Walking through a minibinder design against a DUF1579 domain-containing protein

The target is a DUF1579 domain-containing protein from Polyangiales, and the binder is a 90-residue minibinder.

Target sequence: METAPFDATPHHQRLARLVGRWRGVARTFFEPSSAPEVAPWDATIELLLGGRFLRMRYVSRVMGKPIAGELTIAREIGERRWLMSWIDSFHTSPAILASEGARDDEAIRASGTYFAGEGHPRWGWRTEVHDERAPASLRIVMTNISPEGEESAAIEIELEPG

Starting binder sequence: SVIDILIEKAKEVEDEEIRKEVLKYFESQKKYGLNLSFGPLLHYLKKLVGNASDEVVDEKLEKLANNTGDDEEIAKVIMEIVENLAKEKQ

Predicted complex (target, then binder):
């Protein structure tokens, strides 16, 4: 059974504008002050389940090895916030990074925490999707957050239609 | 694998505090299947050595950023970072 298109909010219409193929580069910072690793990022953005969710599937590389992943984005109407889930063969493996945005935040951004090793507190991670120039370009910015709240650049992705 | 090589090389680190920290981190990565994100590792190592400058690791991080995917070379560069930080320990 086909699911009817979902277009109940401007937020979901905003996600629909991102659909398509995207190509560009990812810059991975192993340390914020050092030169990043630069790798291709090839992605496809689709809407799922009648437009309720956005999913980006992508391939890239880290330390010269291929990686792949999926980022899913939802707008939770009841709580008025962005939600994300991220799986990646390197960055989140084998976990799902579950992230949530602040209530009433219009920027597509969400934060979660990840297990940073036994004996250490969990660390934070924030993902931001900068869509203000869509469909001409798309930028994704990811920030590592120490347990003390210190933020550092982790991954910057710059995409154009491909 | 890179993590198996790292564990074996880490056992040879002479400084006890640094050896314990890196082994704990690498063993945890192997045990739980975690990635090799260096943020937490470098954060905790820099605290042990007393706020070593970023310059101590920058050259090696560039080598890592340009790596071709060879497990032995990746592990070698990571351990060079660890040893360079160890030399900065107060």
């Amino acid at each position: 059974m086909e699911t009817a298109p979902f277009d109940a909010t401007p937020h979901h219409q905003r996600l629909a504008r991102l659909v398509g193929r995207w190509r560009g580069v990812a810059r991975t910072f192993f340390e914020p002050s050092s030169a990043p690793e630069v790798a291709p990022w090839d992605a496809t953005i689709e809407l799922l389940l009648g437009g309720r969710f956005l999913r980006m599937r992508y391939v890239s590389r880290v330390m010269g090895k291929p990686i792949a992943g999926e980022l899913t984005i939802a707008r939770e109407i009841g709580e008025r916030r962005w939600l994300m889930s991220w799986i990646d063969s390197f960055h989140t493996s084998p976990a799902i990074l579950a992230s949530e945005g602040a209530r009433d935040d219009e920027a597509i951004r969400a934060s979660g925490t990840y297990f940073a090793g036994e004996g250490h507190p969990r660390w934070g991670w924030r993902t931001e999707v900068h869509d203000e120039r869509a469909p001409a370009s798309l930028r994704i910015v990811m920030t590592n957050i120490s347990p003390e709240g210190e933020e550092s650049a982790a991954i910057e992705i710059e995409l154009e239609p491909g | 694998s890179v993590i198996d090589i790292l564990i074996e090389k880490a056992k040879e680190v002479e400084d006890e505090e640094i050896r314990k920290e890196v082994l704990k981190y690498f063993e945890s990565q192997k045990k739980y299947g975690l990635n090799l994100s260096f943020g937490p590792l470098l954060h905790y190592l820099k605290k042990l050595v007393g706020n070593a400058s970023d310059e101590v690791v920058d050259e090696k991080l560039e080598k890592l950023a340009n790596n071709t995917g060879d497990d032995e070379e990746i592990a070698k560069v990571i351990m060079e970072i660890v040893e360079n930080l160890a030399k900065e320990k107060q």

Every structure and every outcome described here is a structure prediction model's view of the interface, not a laboratory measurement.

The first candidate carried the mutations N35→L and Y44→I. Binding to the target under this pair was predicted to be impaired. In the starting design, the parent here, the side chain of N35, in a loop, hydrogen-bonded to the backbone of target F90. Y44, in helix 3, lay against target H120 and W123 and hydrogen-bonded to W123. L35 turned to target A116 instead, and I44 kept only H120. Neither new side chain can hydrogen-bond, which may explain the loss. The parent stayed as it was.

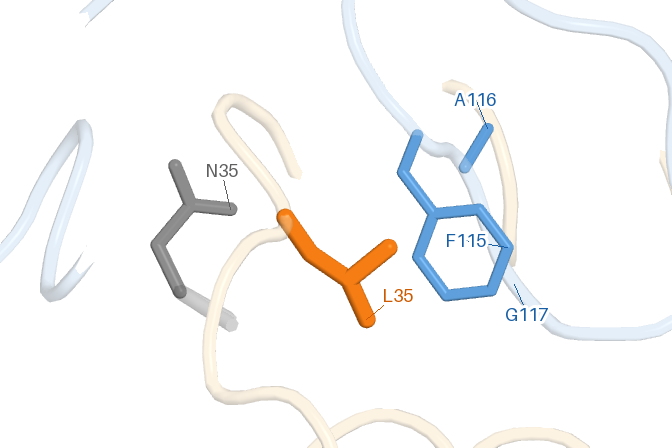
N35→L near target F115, A116 and G117, with the old side chain in gray, the new one in orange and the target in blue; the old binder is laid onto the new pose. In every panel, a dashed line is a polar contact in that particular model; the description keeps to bonds found in a majority of the models.

The next candidate combined L42→G in helix 3 with A65→Y in helix 4. The pair likely made a looser binder than the parent, by the model's estimate. L42 had only grazed target F30 and E31, and G42 touched nothing steadily. A65 had sat against target E37; Y65 reached A35 and P36 as well and hydrogen-bonded to the backbone of A35. However, contacts from L61 to E31 and from I74 to K65 disappeared. Perhaps the bulky tyrosine cost more nearby than it gained. The parent was kept.

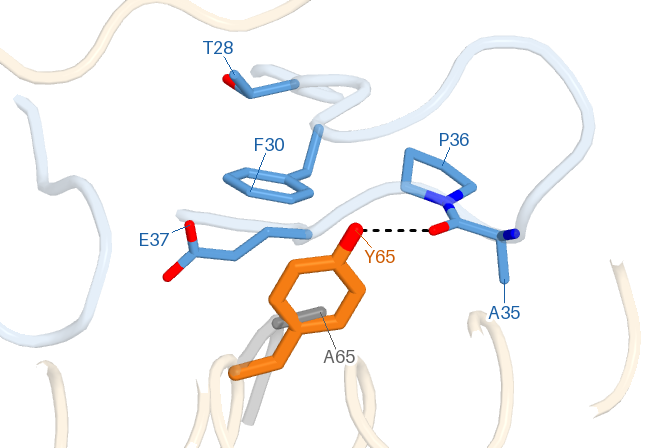
A65→Y beside target T28, F30, A35, P36 and E37.

Here is the call for F38→L with D58→I: predicted binding was up. L38, in helix 3, kept the contacts F38 had made with target F30 and M63. In helix 4, D58 had scarcely met target S33 and S34, while I58 settled against S34. One plausible reason is that an uncharged side chain sits more easily there than an aspartate. H43 also gained a hydrogen bond to target E148. The two mutations came together, so neither can take the credit alone. This candidate became the new parent.

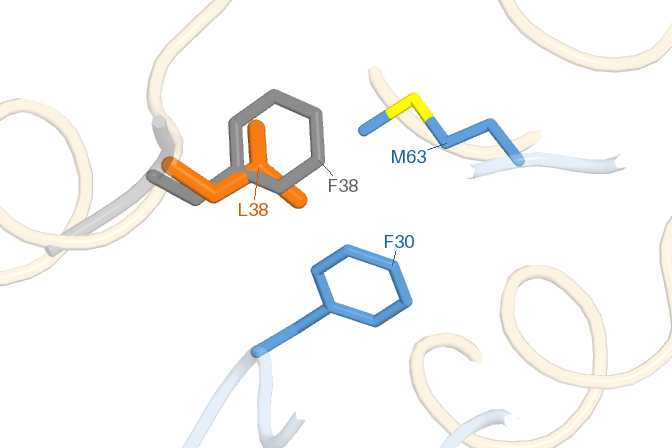
F38→L against target F30 and M63.

From that parent, S53→L and L61→Q were tried together. The change was predicted to hurt binding badly. Residue 53, in a loop, had no steady target contact before or after. In helix 4, Q61 still touched target F30, E31 and S34, as L61 had, and added a hydrogen bond to the backbone of F30. What vanished was the salt bridge from binder K31 to target E118. Placing a polar side chain in a greasy contact may have been costly, but the contacts do not account for so large a drop. The parent stood.

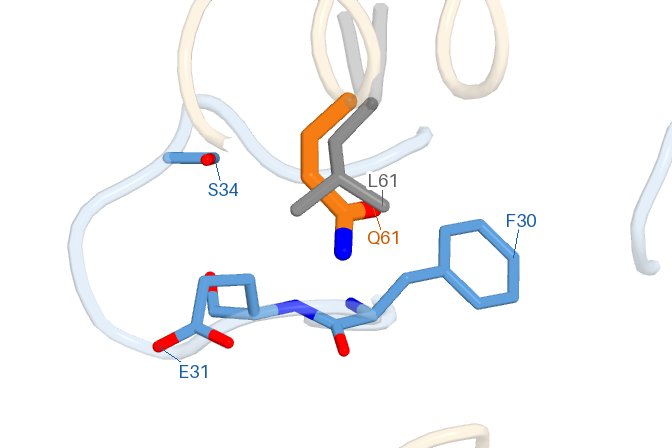
L61→Q near target F30, E31 and S34.

The following candidate paired L38→R with I58→S. Binding to the target was predicted to be severely impaired. R38 formed a salt bridge with target E37 and still touched F30, but it lost M63. S58 stayed against target S34 and hydrogen-bonded to it. Both positions had gained polar contacts, yet the prediction fell. A likely reading is that burying the charged arginine beside F30 cost more than the salt bridge returned. The parent did not change.

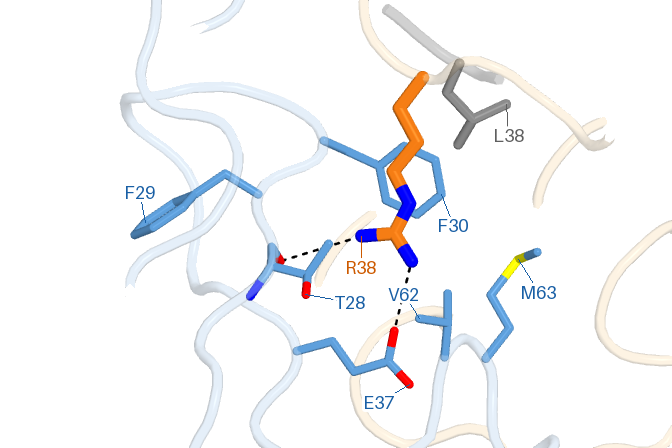
L38→R among target T28, F29, F30, E37, V62 and M63.

H43→D in helix 3 and L61→K in helix 4 came next. Together they likely made a much looser binder than the parent, according to the prediction. H43 had rested on target W123 and hydrogen-bonded to E148. D43 kept W123 but placed a negative charge near the negative E148, so repulsion is a reasonable suspect. K61 kept only a slight touch on target E31, where L61 had also met F30 and S34. The parent was retained.

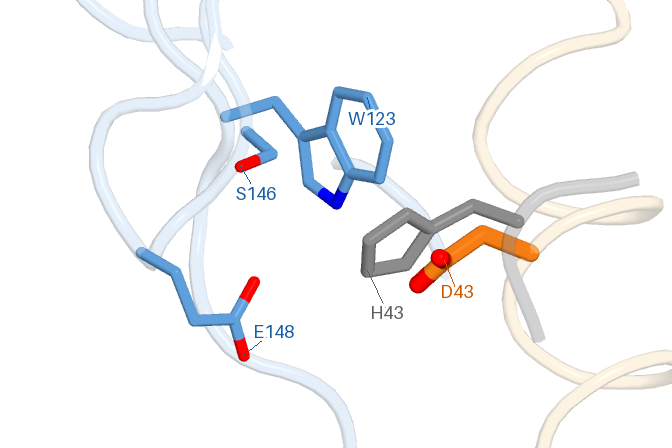
H43→D facing target W123, S146 and E148.

Here is the call for N35→L with H43→K: predicted binding was far down. K43 reached salt bridges with target E148 and E150 and still lay on W123, which looks like a gain on paper. Against that, L35 lost the side-chain hydrogen bond to the backbone of target S89, and binder K31 lost its salt bridge with E118. Y44 also left W123. Complementary charge at position 43 evidently did not make up for the rest, though the contacts do not say which loss mattered most. The parent remained.

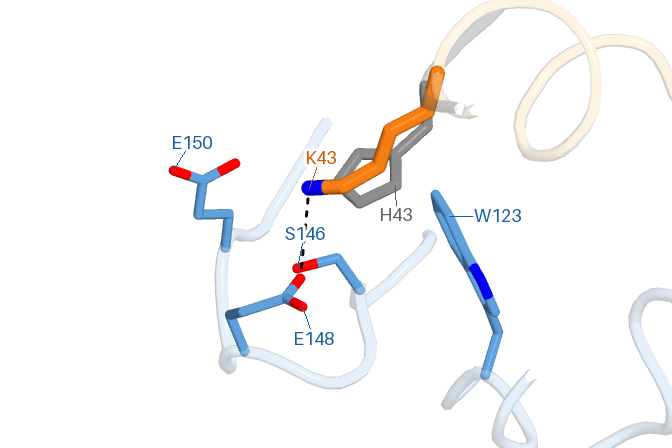
H43→K reaching toward target W123, S146, E148 and E150.

The next candidate held L38→Y and I74→E. This change was predicted to hurt binding badly, and the model could not place the binder reliably, so no new contacts can be read. In the parent, L38 touched target F30 and M63, and I74, in helix 5, touched M63. Putting a negative charge at 74 against a greasy methionine is a plausible part of the trouble. The parent stayed in place.

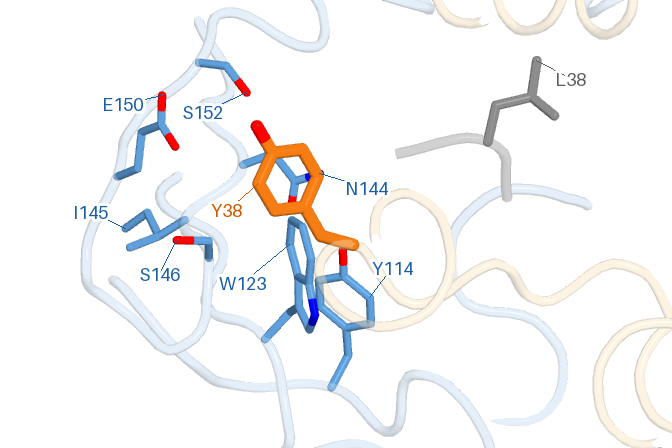
L38→Y, laid onto the earlier design's pose, near target Y114, W123, N144, I145, S146, E150 and S152.

L38→F, which restored the starting residue, was then combined with L42→I. Binding to the target was predicted to be impaired. F38 met F30 and M63 just as L38 had, and I42 grazed F30 and E31 just as L42 had. P40 gained target Y114, while K31 lost its salt bridge with E118. The mutated residues' own contacts hardly changed, so they do not explain the result. The parent was unchanged.

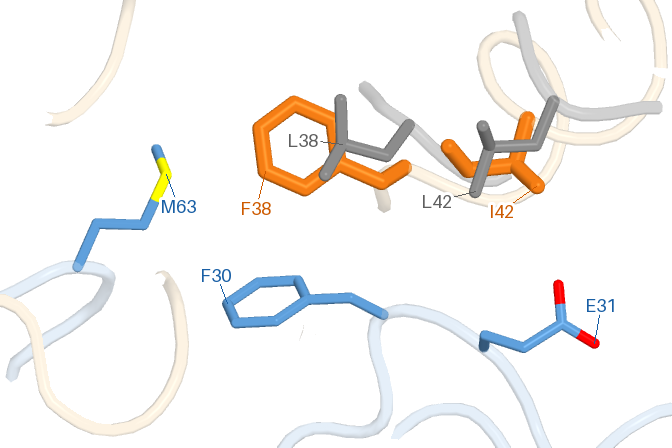
L38→F and L42→I around target F30, E31 and M63.

Two neighbors in helix 3 changed next, H43→S and Y44→V. The pair likely made a much looser binder than the parent, as modelled. S43 still touched target W123 but lost the hydrogen bond to E148. V44 held on to H120 but lost both the contact and the hydrogen bond with W123. The smaller, nonaromatic valine probably covers the tryptophan less well than tyrosine does. The parent carried on.

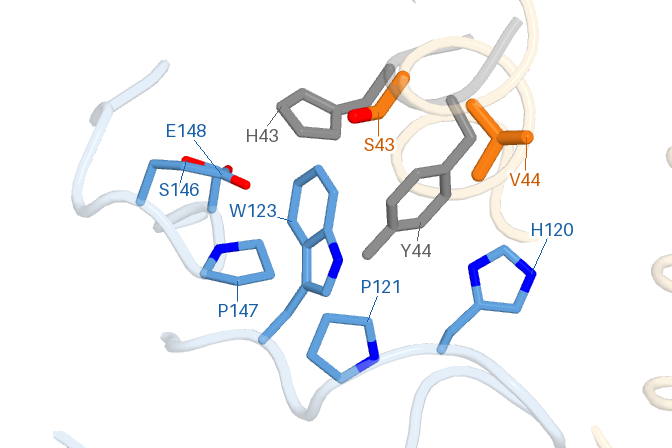
Y44→V and H43→S near target H120, P121, W123, S146, P147 and E148.

Here is the call for L38→F with H43→D: predicted binding was down. F38 again kept target F30 and M63. D43 again sat on W123 with its negative charge close to E148, where repulsion is the likely problem. Binder Y44 lost its contact and hydrogen bond with W123, and E21 lost its hydrogen bond to H120. New contacts from Y25 and E62 did not offset this. The parent was not replaced.

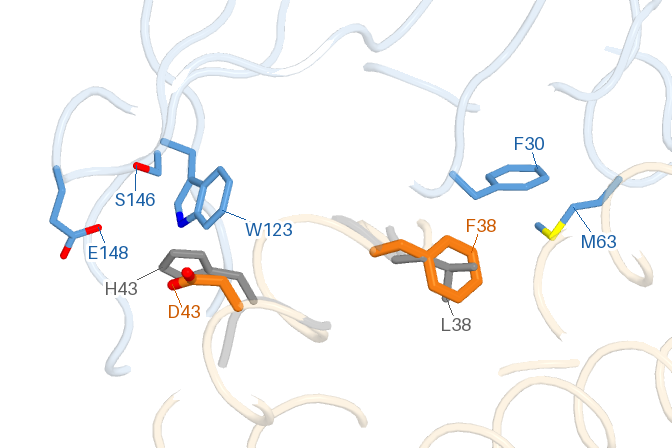
H43→D and L38→F near target F30, M63, W123, S146 and E148.

P40→E and I74→V followed. The change was predicted to hurt binding badly, again without a reliable placement of the binder. In the parent, P40 in helix 3 nestled against target A116 and W123, and I74 lay on M63. A charged glutamate is a poor match for that greasy patch, which may be the cause; valine at 74 is a much milder swap. The parent was kept once more.

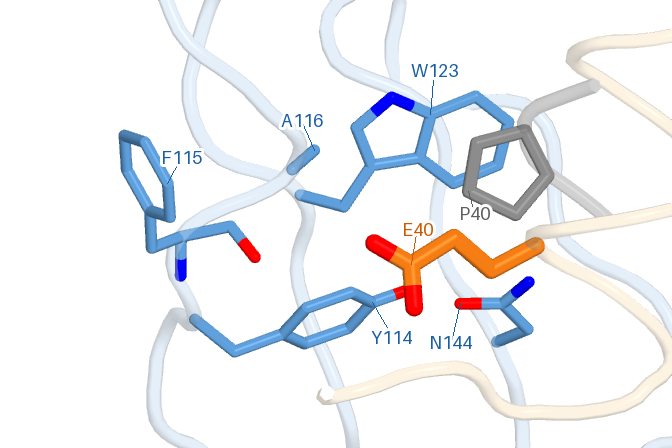
P40→E by target Y114, F115, A116, W123 and N144.

Then came L34→P, in a loop, with I74→E. Binding to the target was predicted to be severely impaired, and the binder's position could not be trusted. L34 had touched target F115 and I74 had touched M63. As in the earlier candidate with I74→E, a charge beside methionine is a reasonable suspect, but the proline could equally have contributed. The parent held.

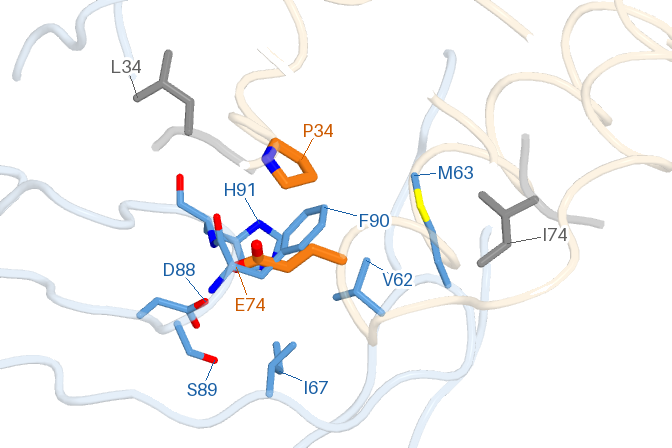
I74→E and L34→P, laid onto the earlier design's pose, near target V62, M63, I67, D88, S89, F90 and H91.

Y32→K in helix 2 was tried with L64→V in helix 4. They likely made a much looser binder than the parent, by prediction. Y32 had lain on target F115 and E118 and hydrogen-bonded to E118; K32 kept only F115. V64 still met F30 and M63. Lysine could in principle pair with E118, but no such contact appeared, and K31's salt bridge to E118 was lost too. The weakened hold on E118 may be the reason. The parent was left alone.

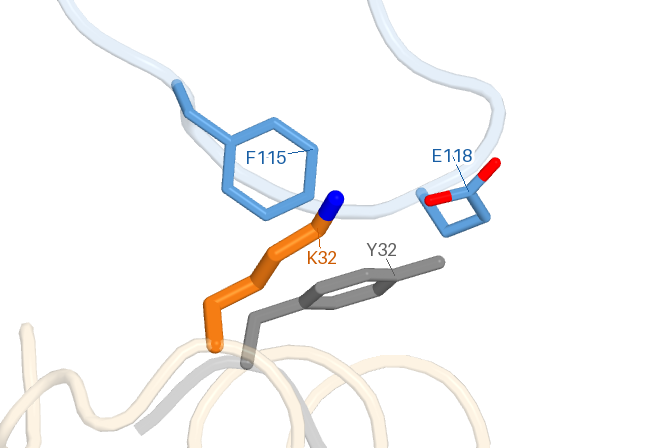
Y32→K beside target F115 and E118.

Here is the call for E21→R with L34→F: predicted binding was far down. E21, in helix 2, had hydrogen-bonded to target H120, and R21 found no steady partner. F34 likewise lost the contact L34 had made with F115, perhaps because the larger ring did not fit. K31's salt bridge to E118 and N35's contact with F90 also went. The parent stayed.

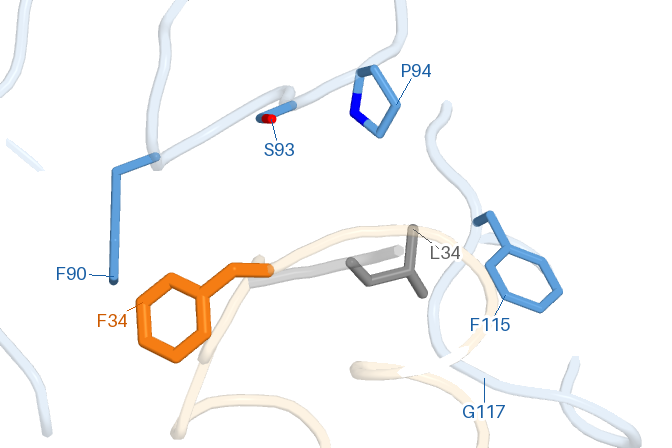
L34→F near target F90, S93, P94, F115 and G117.

Two loop residues changed in the next candidate, L36→P and N67→S. The change was predicted to help binding. P36 grazed target M63 and F90 much as L36 had. N67 had only brushed M63 and G64, whereas the side chain of S67 hydrogen-bonded to the backbone of M63 and lay against that residue. The small serine may simply fit more closely, though proline's share is unknown. This candidate became the parent.

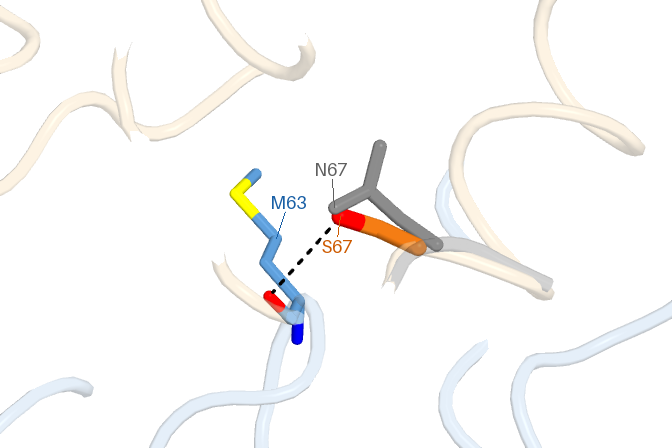
N67→S against target M63.

From there, L34→N was combined with I58→M. Binding to the target was predicted to be improved. N34 gave up L34's firm contact with F115 for light touches on S93, P94 and F115. M58 reached S33 as well as S34, plausibly because methionine is longer and more flexible. Y25 also met target G117. The mutations were not separated, so the gain belongs to the pair. This candidate was carried forward as the new parent.

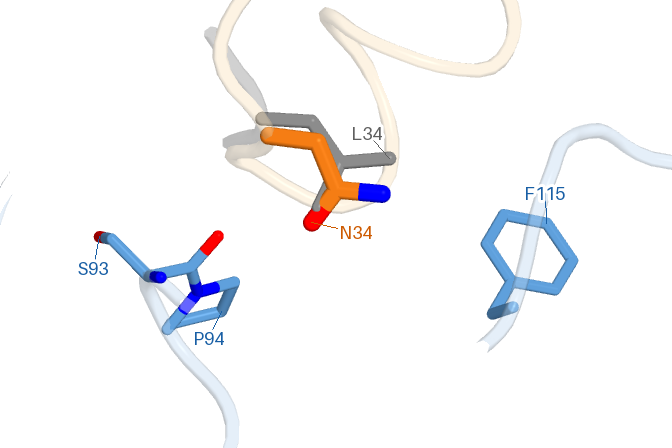
L34→N near target S93, P94 and F115.

P40→S and L61→I were then tried together. They likely made a much looser binder than the parent, in the model's view. S40 kept target W123 but lost A116, while I61 kept E31 and S34 and added F30. S37 gained a hydrogen bond to N144, but Y25 lost G117, K31 lost its salt bridge to E118, and L38 lost M63. Serine's smaller greasy surface may have weakened the hold at position 40. The parent was not displaced.

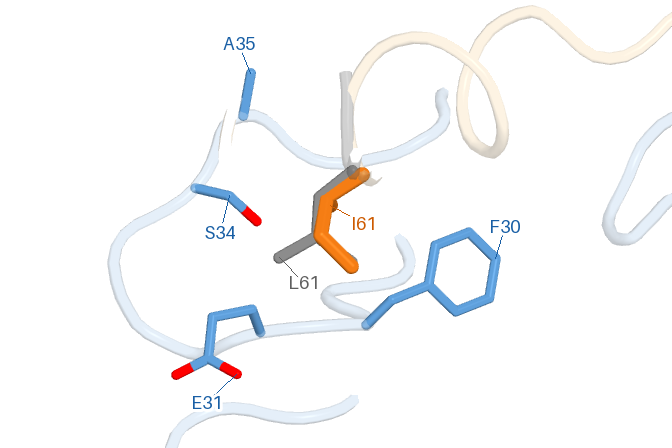
L61→I by target F30, E31, S34 and A35.

The overall best was therefore the parent carrying F38→L, D58→M, L36→P, N67→S and L34→N relative to the start, and it was predicted to bind far better than the starting design.

Final binder sequence: SVIDILIEKAKEVEDEEIRKEVLKYFESQKKYGNNPSLGPLLHYLKKLVGNASDEVVMEKLEKLANSTGDDEEIAKVIMEIVENLAKEKQ

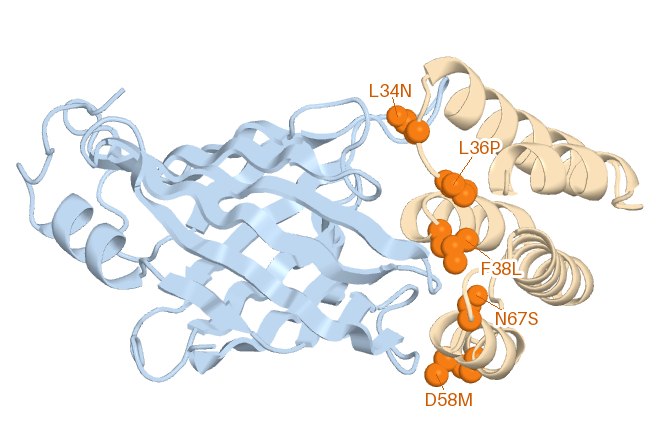
The whole final complex, with the target in pale blue, the binder in pale orange and the side chains that differ from the start as orange spheres.

What, then, does this target seem to want? Every candidate changed two positions at once, so these lessons are what the predictions favor, not isolated effects.

Around target F30 and M63, they favor greasy side chains at binder positions 38, 64 and 74. Leucine was the best residue tried at 38: arginine, tyrosine and a return to phenylalanine all came out worse in their pairs. At 74, isoleucine outlasted glutamate and even valine. Position 61, over E31 and S34, kept its leucine against glutamine, lysine and isoleucine. Position 58 did best with an uncharged, flexible methionine on S33 and S34.

Around target W123, they favor P40, H43 and Y44. Avoid glutamate or serine at 40, and small aliphatic side chains at 44. At 43, aspartate sits badly near E148, yet lysine and serine fared no better, so histidine is the safest choice.

Polar contacts matter at the edges. N35 reaches the backbone of S89 and F90, and leucine there failed twice. K31 pairs with E118, K46 with E31, K47 with E148 and D71 with K65, so the binder's charges should oppose the target's. Y32 is worth keeping on F115. In the loops, S67 suits M63, and N34 was accepted where proline and phenylalanine were not. Above all, an added hydrogen bond or salt bridge did not guarantee a better prediction when it replaced a well-fitted greasy contact.